# Mutating a nanobody against a winged helix-turn-helix protein

The target was a winged helix-turn-helix domain-containing protein from Enterobacteriaceae, possibly just one domain of it. The site was a mostly helical patch where a tryptophan and a leucine sat among charged residues.

Target sequence: MDKKVILDCEKMTLSCDRESLRISESECNLLIAFHEGLFKKDDLIAWVWGRKGVVVSSASYYKLINQLRGSFEKVGLPPSAVLTRPKVGVMLSVSIES

Starting nanobody: QVQLVESGGGLVQPGRSLRLSCAASGYTVSSYFMAWYRQAPGKQRELVASILKSGLTRYADSVKGRFTISRDNGKNTVYLQMNSLKPEDTAVYYCNVHSPDYWGQGTQVTVSS

Predicted starting complex, target first:
Amino acid sequence: MDKKVILDCEKMTLSCDRESLRISESECNLLIAFHEGLFKKDDLIAWVWGRKGVVVSSASYYKLINQLRGSFEKVGLPPSAVLTRPKVGVMLSVSIES
Amino acid sequence: QVQLVESGGGLVQPGRSLRLSCAASGYTVSSYFMAWYRQAPGKQRELVASILKSGLTRYADSVKGRFTISRDNGKNTVYLQMNSLKPEDTAVYYCNVHSPDYWGQGTQVTVSS
């Protein structure tokens, strides 16, 4: 693990090396969940969207995962830093520091 | 065998408080993502409050500022302090561990004049 990925939820920024990017509140909460060791879809949905009184669609969930991959690319990380494992969940292949 | 046992429900007047407890056995409450859900008759079960392994918390908008989730690792228990109760808080309240997915039996909270 050669790169340091820094999450600042007060500034809502994601940083790696010299690159820094503002990210959405949902992306920030998703990264907190990964840092806490959550990986199953239902757990990730419960944490990220648990404030809402409606069922979150799979489309919304996968849209957020893809948004995070895009944010990782913008700070110089490959999309493979977000690993989807069918029937298991979603994990990071990089460490997040906050 | 994981068991979750809720207690502390009851009948109270609007504006009063209750403290729910979820006593756990067969696992350590500080090691998991734990939550309180509630279900009113004819309604879907909804997330009320959650607590992460680190102690970070989140709340449903409908209870934010009134309810507090906490845990006591020495007693292996998770709590829900419910202040300023309203009739719309009337429901069966469930304690939950998502991974693995375990539920308690529920405790009834009724808020009525």

All structures and outcomes here are model predictions, and none was checked by experiment. Residues are numbered sequentially along each chain, not by an antibody scheme.

In the starting model, the nanobody's Phe33 (CDR1) and its Leu52 and Arg58 (CDR2) gathered around target Trp47. Binder Lys53 and Ser54 hydrogen-bonded to target Glu36, while His98 and Ser99 in CDR3 did the same to target Asp43. From the framework, Leu47 lay against target Gly50, and Asp61 formed a salt bridge with target Arg51. Each mutant was made from the running best and compared with it.

## Mutant 1: F33L and R58Q

Binder Phe33 touched target Leu38, Asp43, Ala46 and Trp47. Binder Arg58 hydrogen-bonded to the backbone of target Trp47 and Val48, and rested against Trp47 and the like-charged Arg51. With leucine and glutamine in their places, the calculation was about indifferent, and the starting design stayed.

Leu33 reached only target Leu38, while Gln58 kept the arginine's contacts apart from the Val48 bond. Relief of charge repulsion may have offset the lost packing.

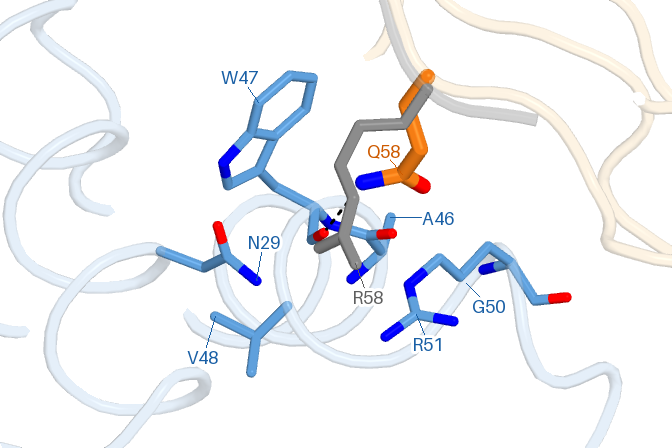
R58Q near target Trp47, Val48 and Arg51, with the old side chain in gray, the new one in orange and target residues in blue. Only one of the repeated predictions is pictured each time, with dashes for its possible hydrogen bonds; the discussion ignores those that don't recur across predictions.

## Mutant 2: T57A and R58Q

Here the same replacement of Arg58 came with alanine at binder Thr57, which only grazed target Trp47. The calculation favored the pair, and it became the running best.

Ala57 still grazed target Trp47, Gln58 lay against that ring without the old hydrogen bonds, and binder Leu52 gained contact with target Leu38. Removing a positive charge beside target Arg51 plausibly helped, though neither mutation was tried alone.

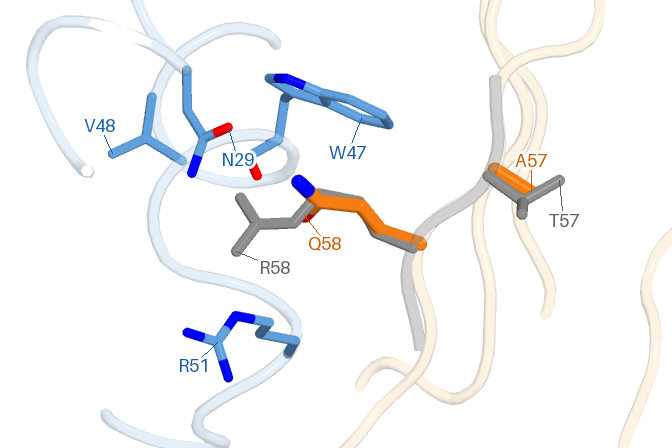
R58Q and T57A beside target Asn29, Trp47, Val48 and Arg51.

## Mutant 3: F33M, L52R, S54Y and L56M

Binder Phe33, Leu52 and Leu56 all touched target Trp47, and binder Ser54 hydrogen-bonded to target Glu36. Changing them together was strongly disfavored.

The nanobody could no longer be placed reliably, so there were no new contacts to read. A charge at position 52 or a bulky ring at 54 may have fitted poorly.

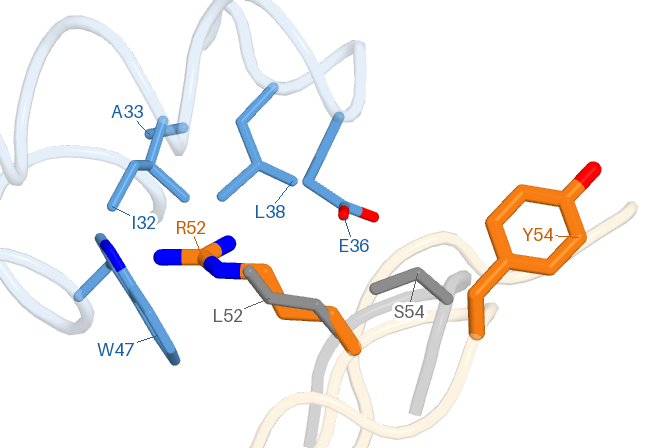
S54Y and L52R laid onto the earlier design's pose, near target Glu36, Leu38 and Trp47.

## Mutant 4: V29I, F33L, H98A and P100Q

Binder Val29 and Pro100 had no steady target contact. Phe33 spanned target Leu38, Asp43, Ala46 and Trp47, and binder His98 was hydrogen-bonded to that aspartate. This set was favored by the calculation, and all four mutations were carried forward.

Leu33 held target Leu38 and Trp47, while Ala98 only brushed target Asp42, Asp43 and Ala46. Elsewhere in the binder, Ser99 gained a backbone hydrogen bond to target Asp43, Lys53 settled against target Glu36, and Gln58 met target Arg51. Smaller side chains may have let the loops sit closer, but no single mutation can take the credit.

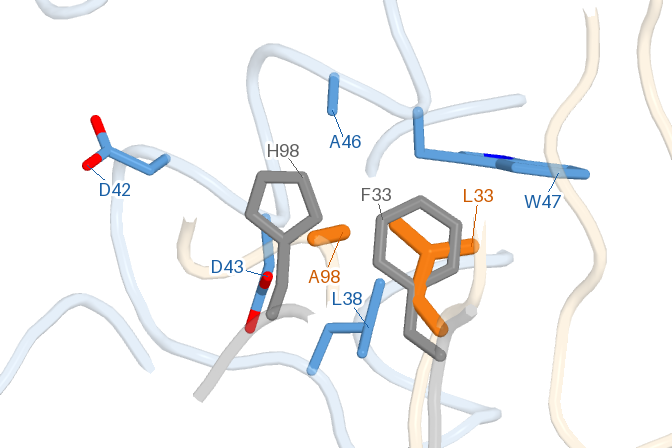
F33L and H98A facing target Leu38, Asp43, Ala46 and Trp47.

## Mutant 5: L52Y

Tyrosine replaced binder Leu52, which nestled among target Glu36, Leu38 and Trp47. The calculation disfavored it by a wide margin.

No dependable binding mode emerged. The space that held a leucine was probably too tight for a long, rigid aromatic side chain.

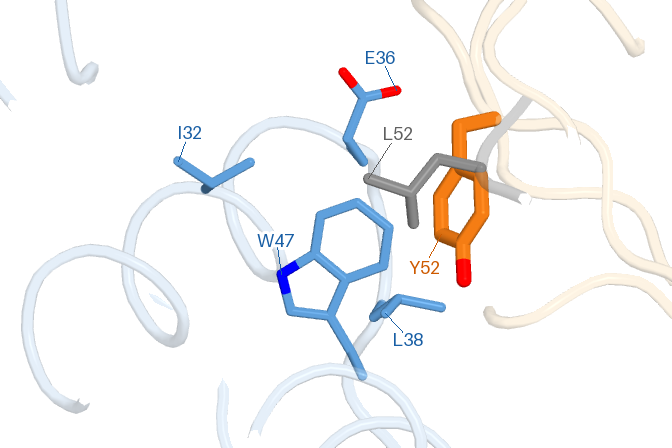
L52Y among target Ile32, Glu36, Leu38 and Trp47.

## Mutant 6: L33S, L52F, S54V and L56I

These mutations changed the binder's leucines around target Trp47, along with the serine bonded to target Glu36. The result was heavily disfavored.

Its position on the target was uncertain. Serine offers less nonpolar surface than leucine, valine lacks serine's hydroxyl, and phenylalanine again put a ring at position 52, so several causes were plausible.

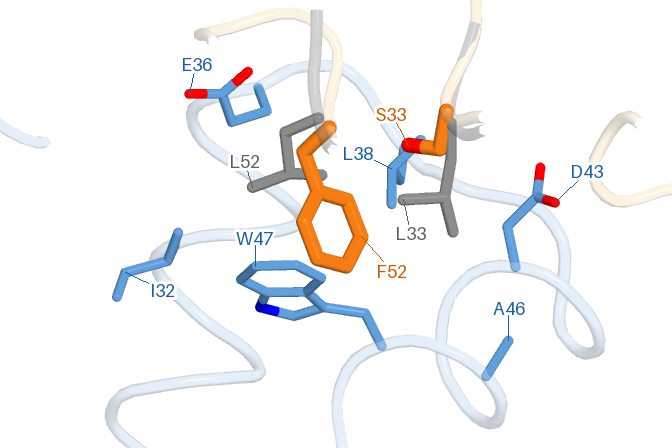
L52F and L33S overlaid on the earlier design's pose, with target Glu36, Leu38, Asp43 and Trp47.

## Mutant 7: Y32K

Binder Tyr32, in CDR1, made no lasting contact with the target. A lysine there was favored by the calculation and joined the running best.

Lys32 made no lasting contact either, so the contacts do not explain the gain. Longer-range attraction to the site's acidic residues is one possibility.

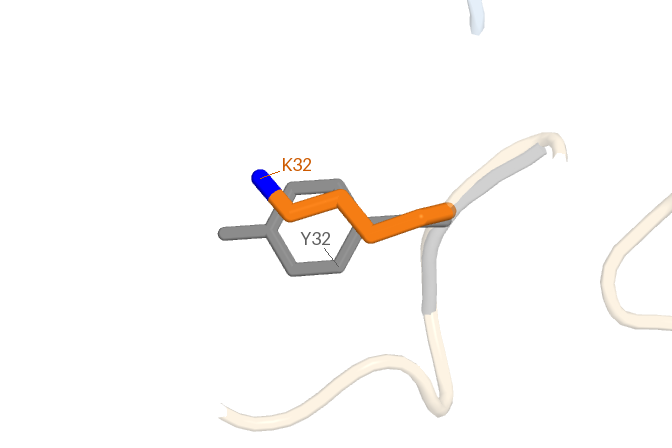
Y32K, with no target residue close enough to be drawn.

## Mutant 8: A57F

Binder Ala57, at the fringe of target Trp47, became phenylalanine. This change was strongly disfavored.

The ring touched Trp47 only lightly, as alanine had. Meanwhile, binder Leu56 lost its contact with that tryptophan, and binder Gln58 lost target Arg51. The added bulk appears to have displaced its neighbors while contributing little itself.

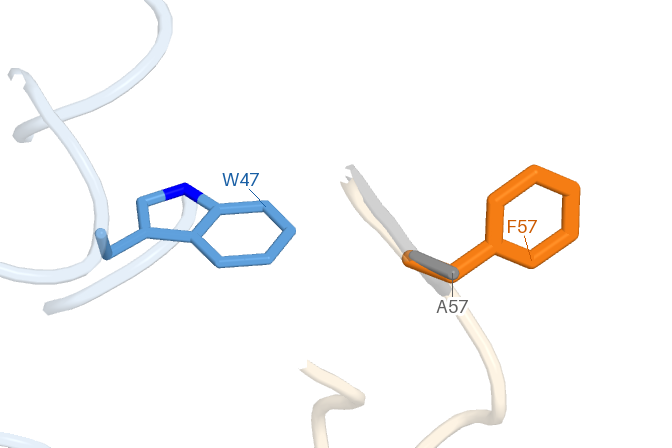
A57F next to target Trp47.

## Mutant 9: L33I, K53R, S54D and S99G

In the running best, Leu33 touched target Leu38, Asp43 and Trp47. Binder Lys53 and Ser54 bonded to target Glu36, and binder Ser99 to target Asp43. The calculation sharply disfavored replacing all four.

The model found no trustworthy arrangement for the complex. An aspartate at 54 could have repelled target Glu36, and glycine at 99 had no hydroxyl to offer target Asp43.

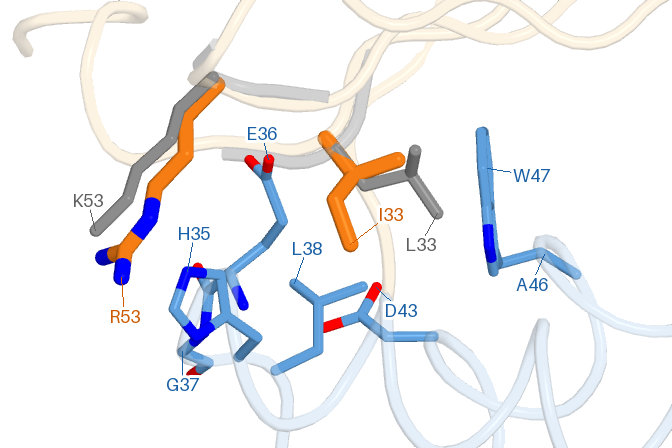
L33I and K53R laid onto the earlier design's pose, near target Glu36, Leu38, Asp43 and Trp47.

## Mutant 10: L52F, L56I, Y59N and S99T

On the binder, Leu52 and Leu56 leaned on target Trp47, Tyr59 skimmed target Arg51, and Ser99 bonded to target Asp43. This combination was disfavored by a large margin.

The docking was too uncertain to interpret. Phe52 was a reasonable suspect given the tyrosine result, although isoleucine and threonine, which branch close to the backbone, might also have strained their loops.

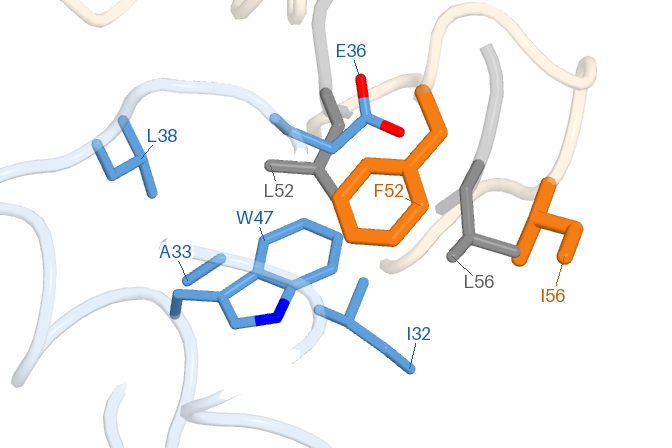
L52F and L56I with target Ile32, Glu36, Leu38 and Trp47.

## Mutant 11: K32Y, L33F, A98H and Q100P

Four binder positions returned to their starting residues. Lys32 and Gln100 had no steady partner, Leu33 lay on target Leu38, Asp43 and Trp47, and Ala98 made only glancing contacts. The calculation strongly disfavored the reversal.

Phe33 regained target Ala46, but His98 did not recover its hydrogen bond. Binder Ser99 lost its backbone bond to target Asp43, and binder Gln58 lost target Arg51. Both contacts had appeared in mutant 4, which supports the idea that smaller residues at 33 and 98 helped the nanobody settle.

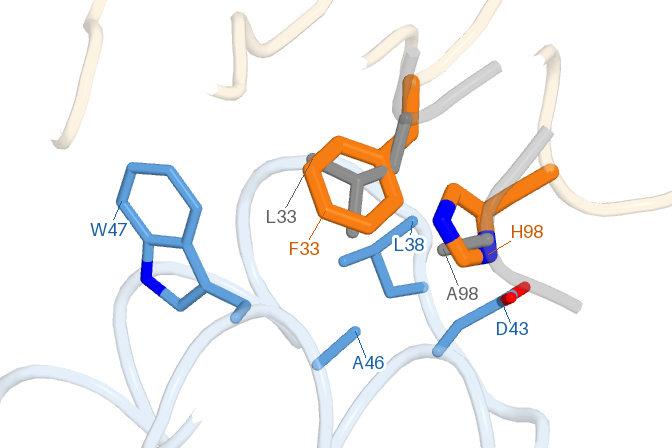
L33F and A98H opposite target Leu38, Asp43, Ala46 and Trp47.

## Mutant 12: Q58L

By this stage, binder Gln58 hydrogen-bonded to target Asn29 as well as lying against target Trp47 and Arg51. Leucine in its place was heavily disfavored.

The model could not settle on a bound position. Leucine is similar in size but has no amide, which suggests that this spot needed a polar tip as well as packing.

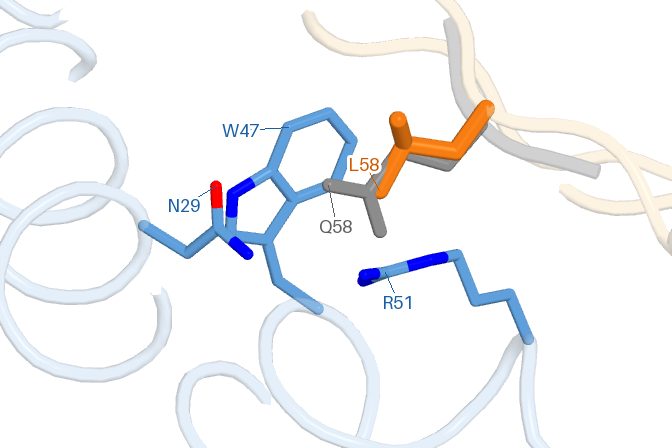
Q58L near target Asn29, Trp47 and Arg51.

## Mutant 13: S54K and Q58Y

Larger side chains replaced binder Ser54, the partner of target Glu36, and binder Gln58, which contacted target Asn29, Trp47 and Arg51. The pair was strongly disfavored by the calculation.

No reliable complex was predicted. Lysine could in principle pair with glutamate, and tyrosine could stack on arginine, but one or both may have lacked the room.

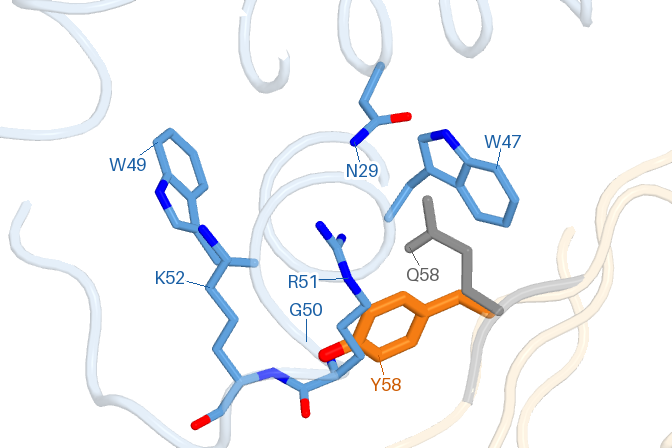
Q58Y overlaid on the earlier design's pose, near target Asn29, Trp47 and Arg51.

## Mutant 14: S99G

Binder Ser99 held target Asp43 through both backbone and side-chain hydrogen bonds. The calculation disfavored glycine there, and the drop was large.

Gly99 merely brushed target Asp42 and Asp43, and binder Leu33 also lost Asp43. Even the backbone bond disappeared, perhaps because removing the hydroxyl and adding flexibility loosened CDR3.

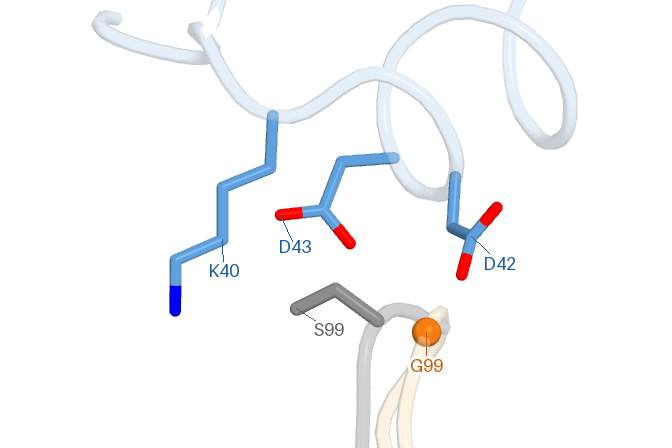
S99G beside target Lys40, Asp42 and Asp43.

## Mutant 15: L33K, L52F, A57L and Y59N

Binder Leu33 and Leu52 covered target Leu38 and Trp47, while binder Ala57 and Tyr59 lightly touched target Trp47 and Arg51, respectively. Mutating them together was sharply disfavored.

The binding mode was left unresolved. Likely burdens included a charge on the nonpolar patch and extra bulk at positions 52 and 57, though their effects could not be separated.

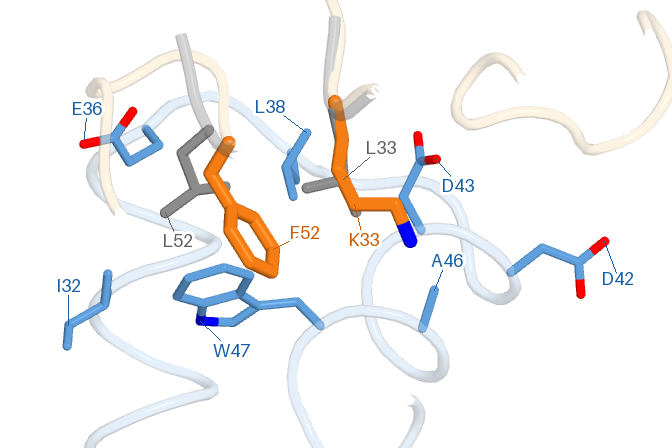
L52F and L33K laid onto the earlier design's pose, with target Glu36, Leu38, Asp43 and Trp47.

## Mutant 16: K53R, A57T, Q58R and A98H

Arginine replaced binder Lys53, which contacted target Glu36. The other mutations restored starting residues at Ala57 and Gln58, beside target Trp47, and at Ala98, near target Asp43. The calculation strongly disfavored this set.

The nanobody's placement was again doubtful. Renewed repulsion from target Arg51 or crowding at binder position 98 may have contributed.

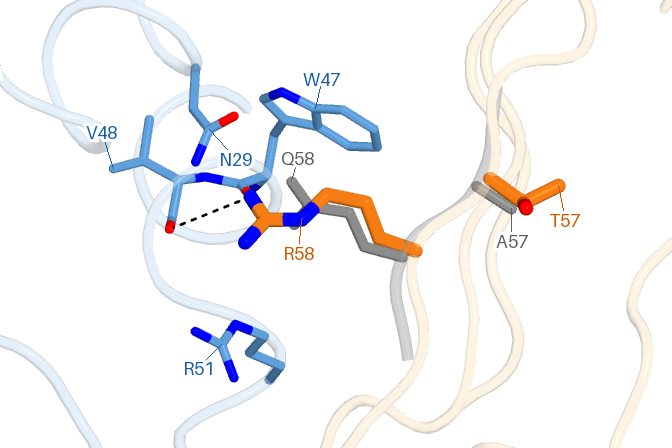
Q58R and A57T near target Asn29, Trp47, Val48 and Arg51.

## The final design: V29I, Y32K, F33L, T57A, R58Q, H98A and P100Q

The overall best was mutant 7, which also carried the mutations of mutants 2 and 4. The calculation favored it greatly over the start, and its predicted interface was moderately confident.

Final sequence: QVQLVESGGGLVQPGRSLRLSCAASGYTISSKLMAWYRQAPGKQRELVASILKSGLAQYADSVKGRFTISRDNGKNTVYLQMNSLKPEDTAVYYCNVASQDYWGQGTQVTVSS

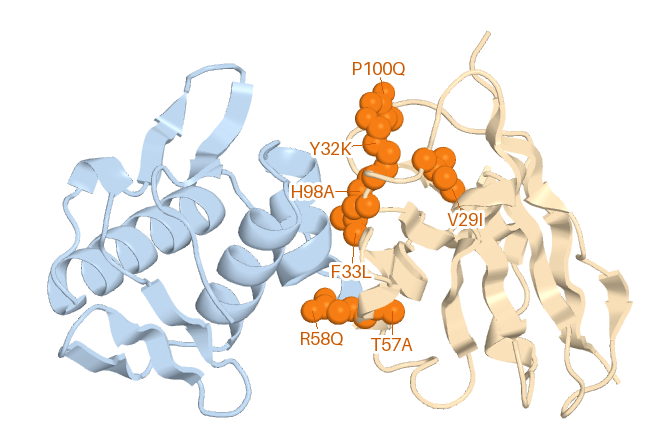
The whole final complex, with the target in pale blue, the binder in pale orange and side chains that differ from the start as orange spheres.

## What this target wants from a binder

The predictions favored a compact nonpolar center, with binder Leu33, Leu52 and Leu56 around target Trp47 and the first two also covering target Leu38. Polar contacts surrounded it: the binder's Lys53 backbone and Ser54 on target Glu36, Ser99 on target Asp43, and a neutral Gln58 reaching target Asn29 beside Arg51. Single mutations gave the clearest support to Leu52, Gln58 and Ser99.

Small residues at binder positions 57 and 98 belonged to the favored combinations, even at the cost of the His98 hydrogen bond, and lysine was preferred to tyrosine at 32 without any steady contact. The predictions argued against aromatic bulk at 52 or 57, leucine at 58 and glycine at 99. Less certainly, since they came only in combinations, they also argued against charged side chains at 33, 52, 54 and 58.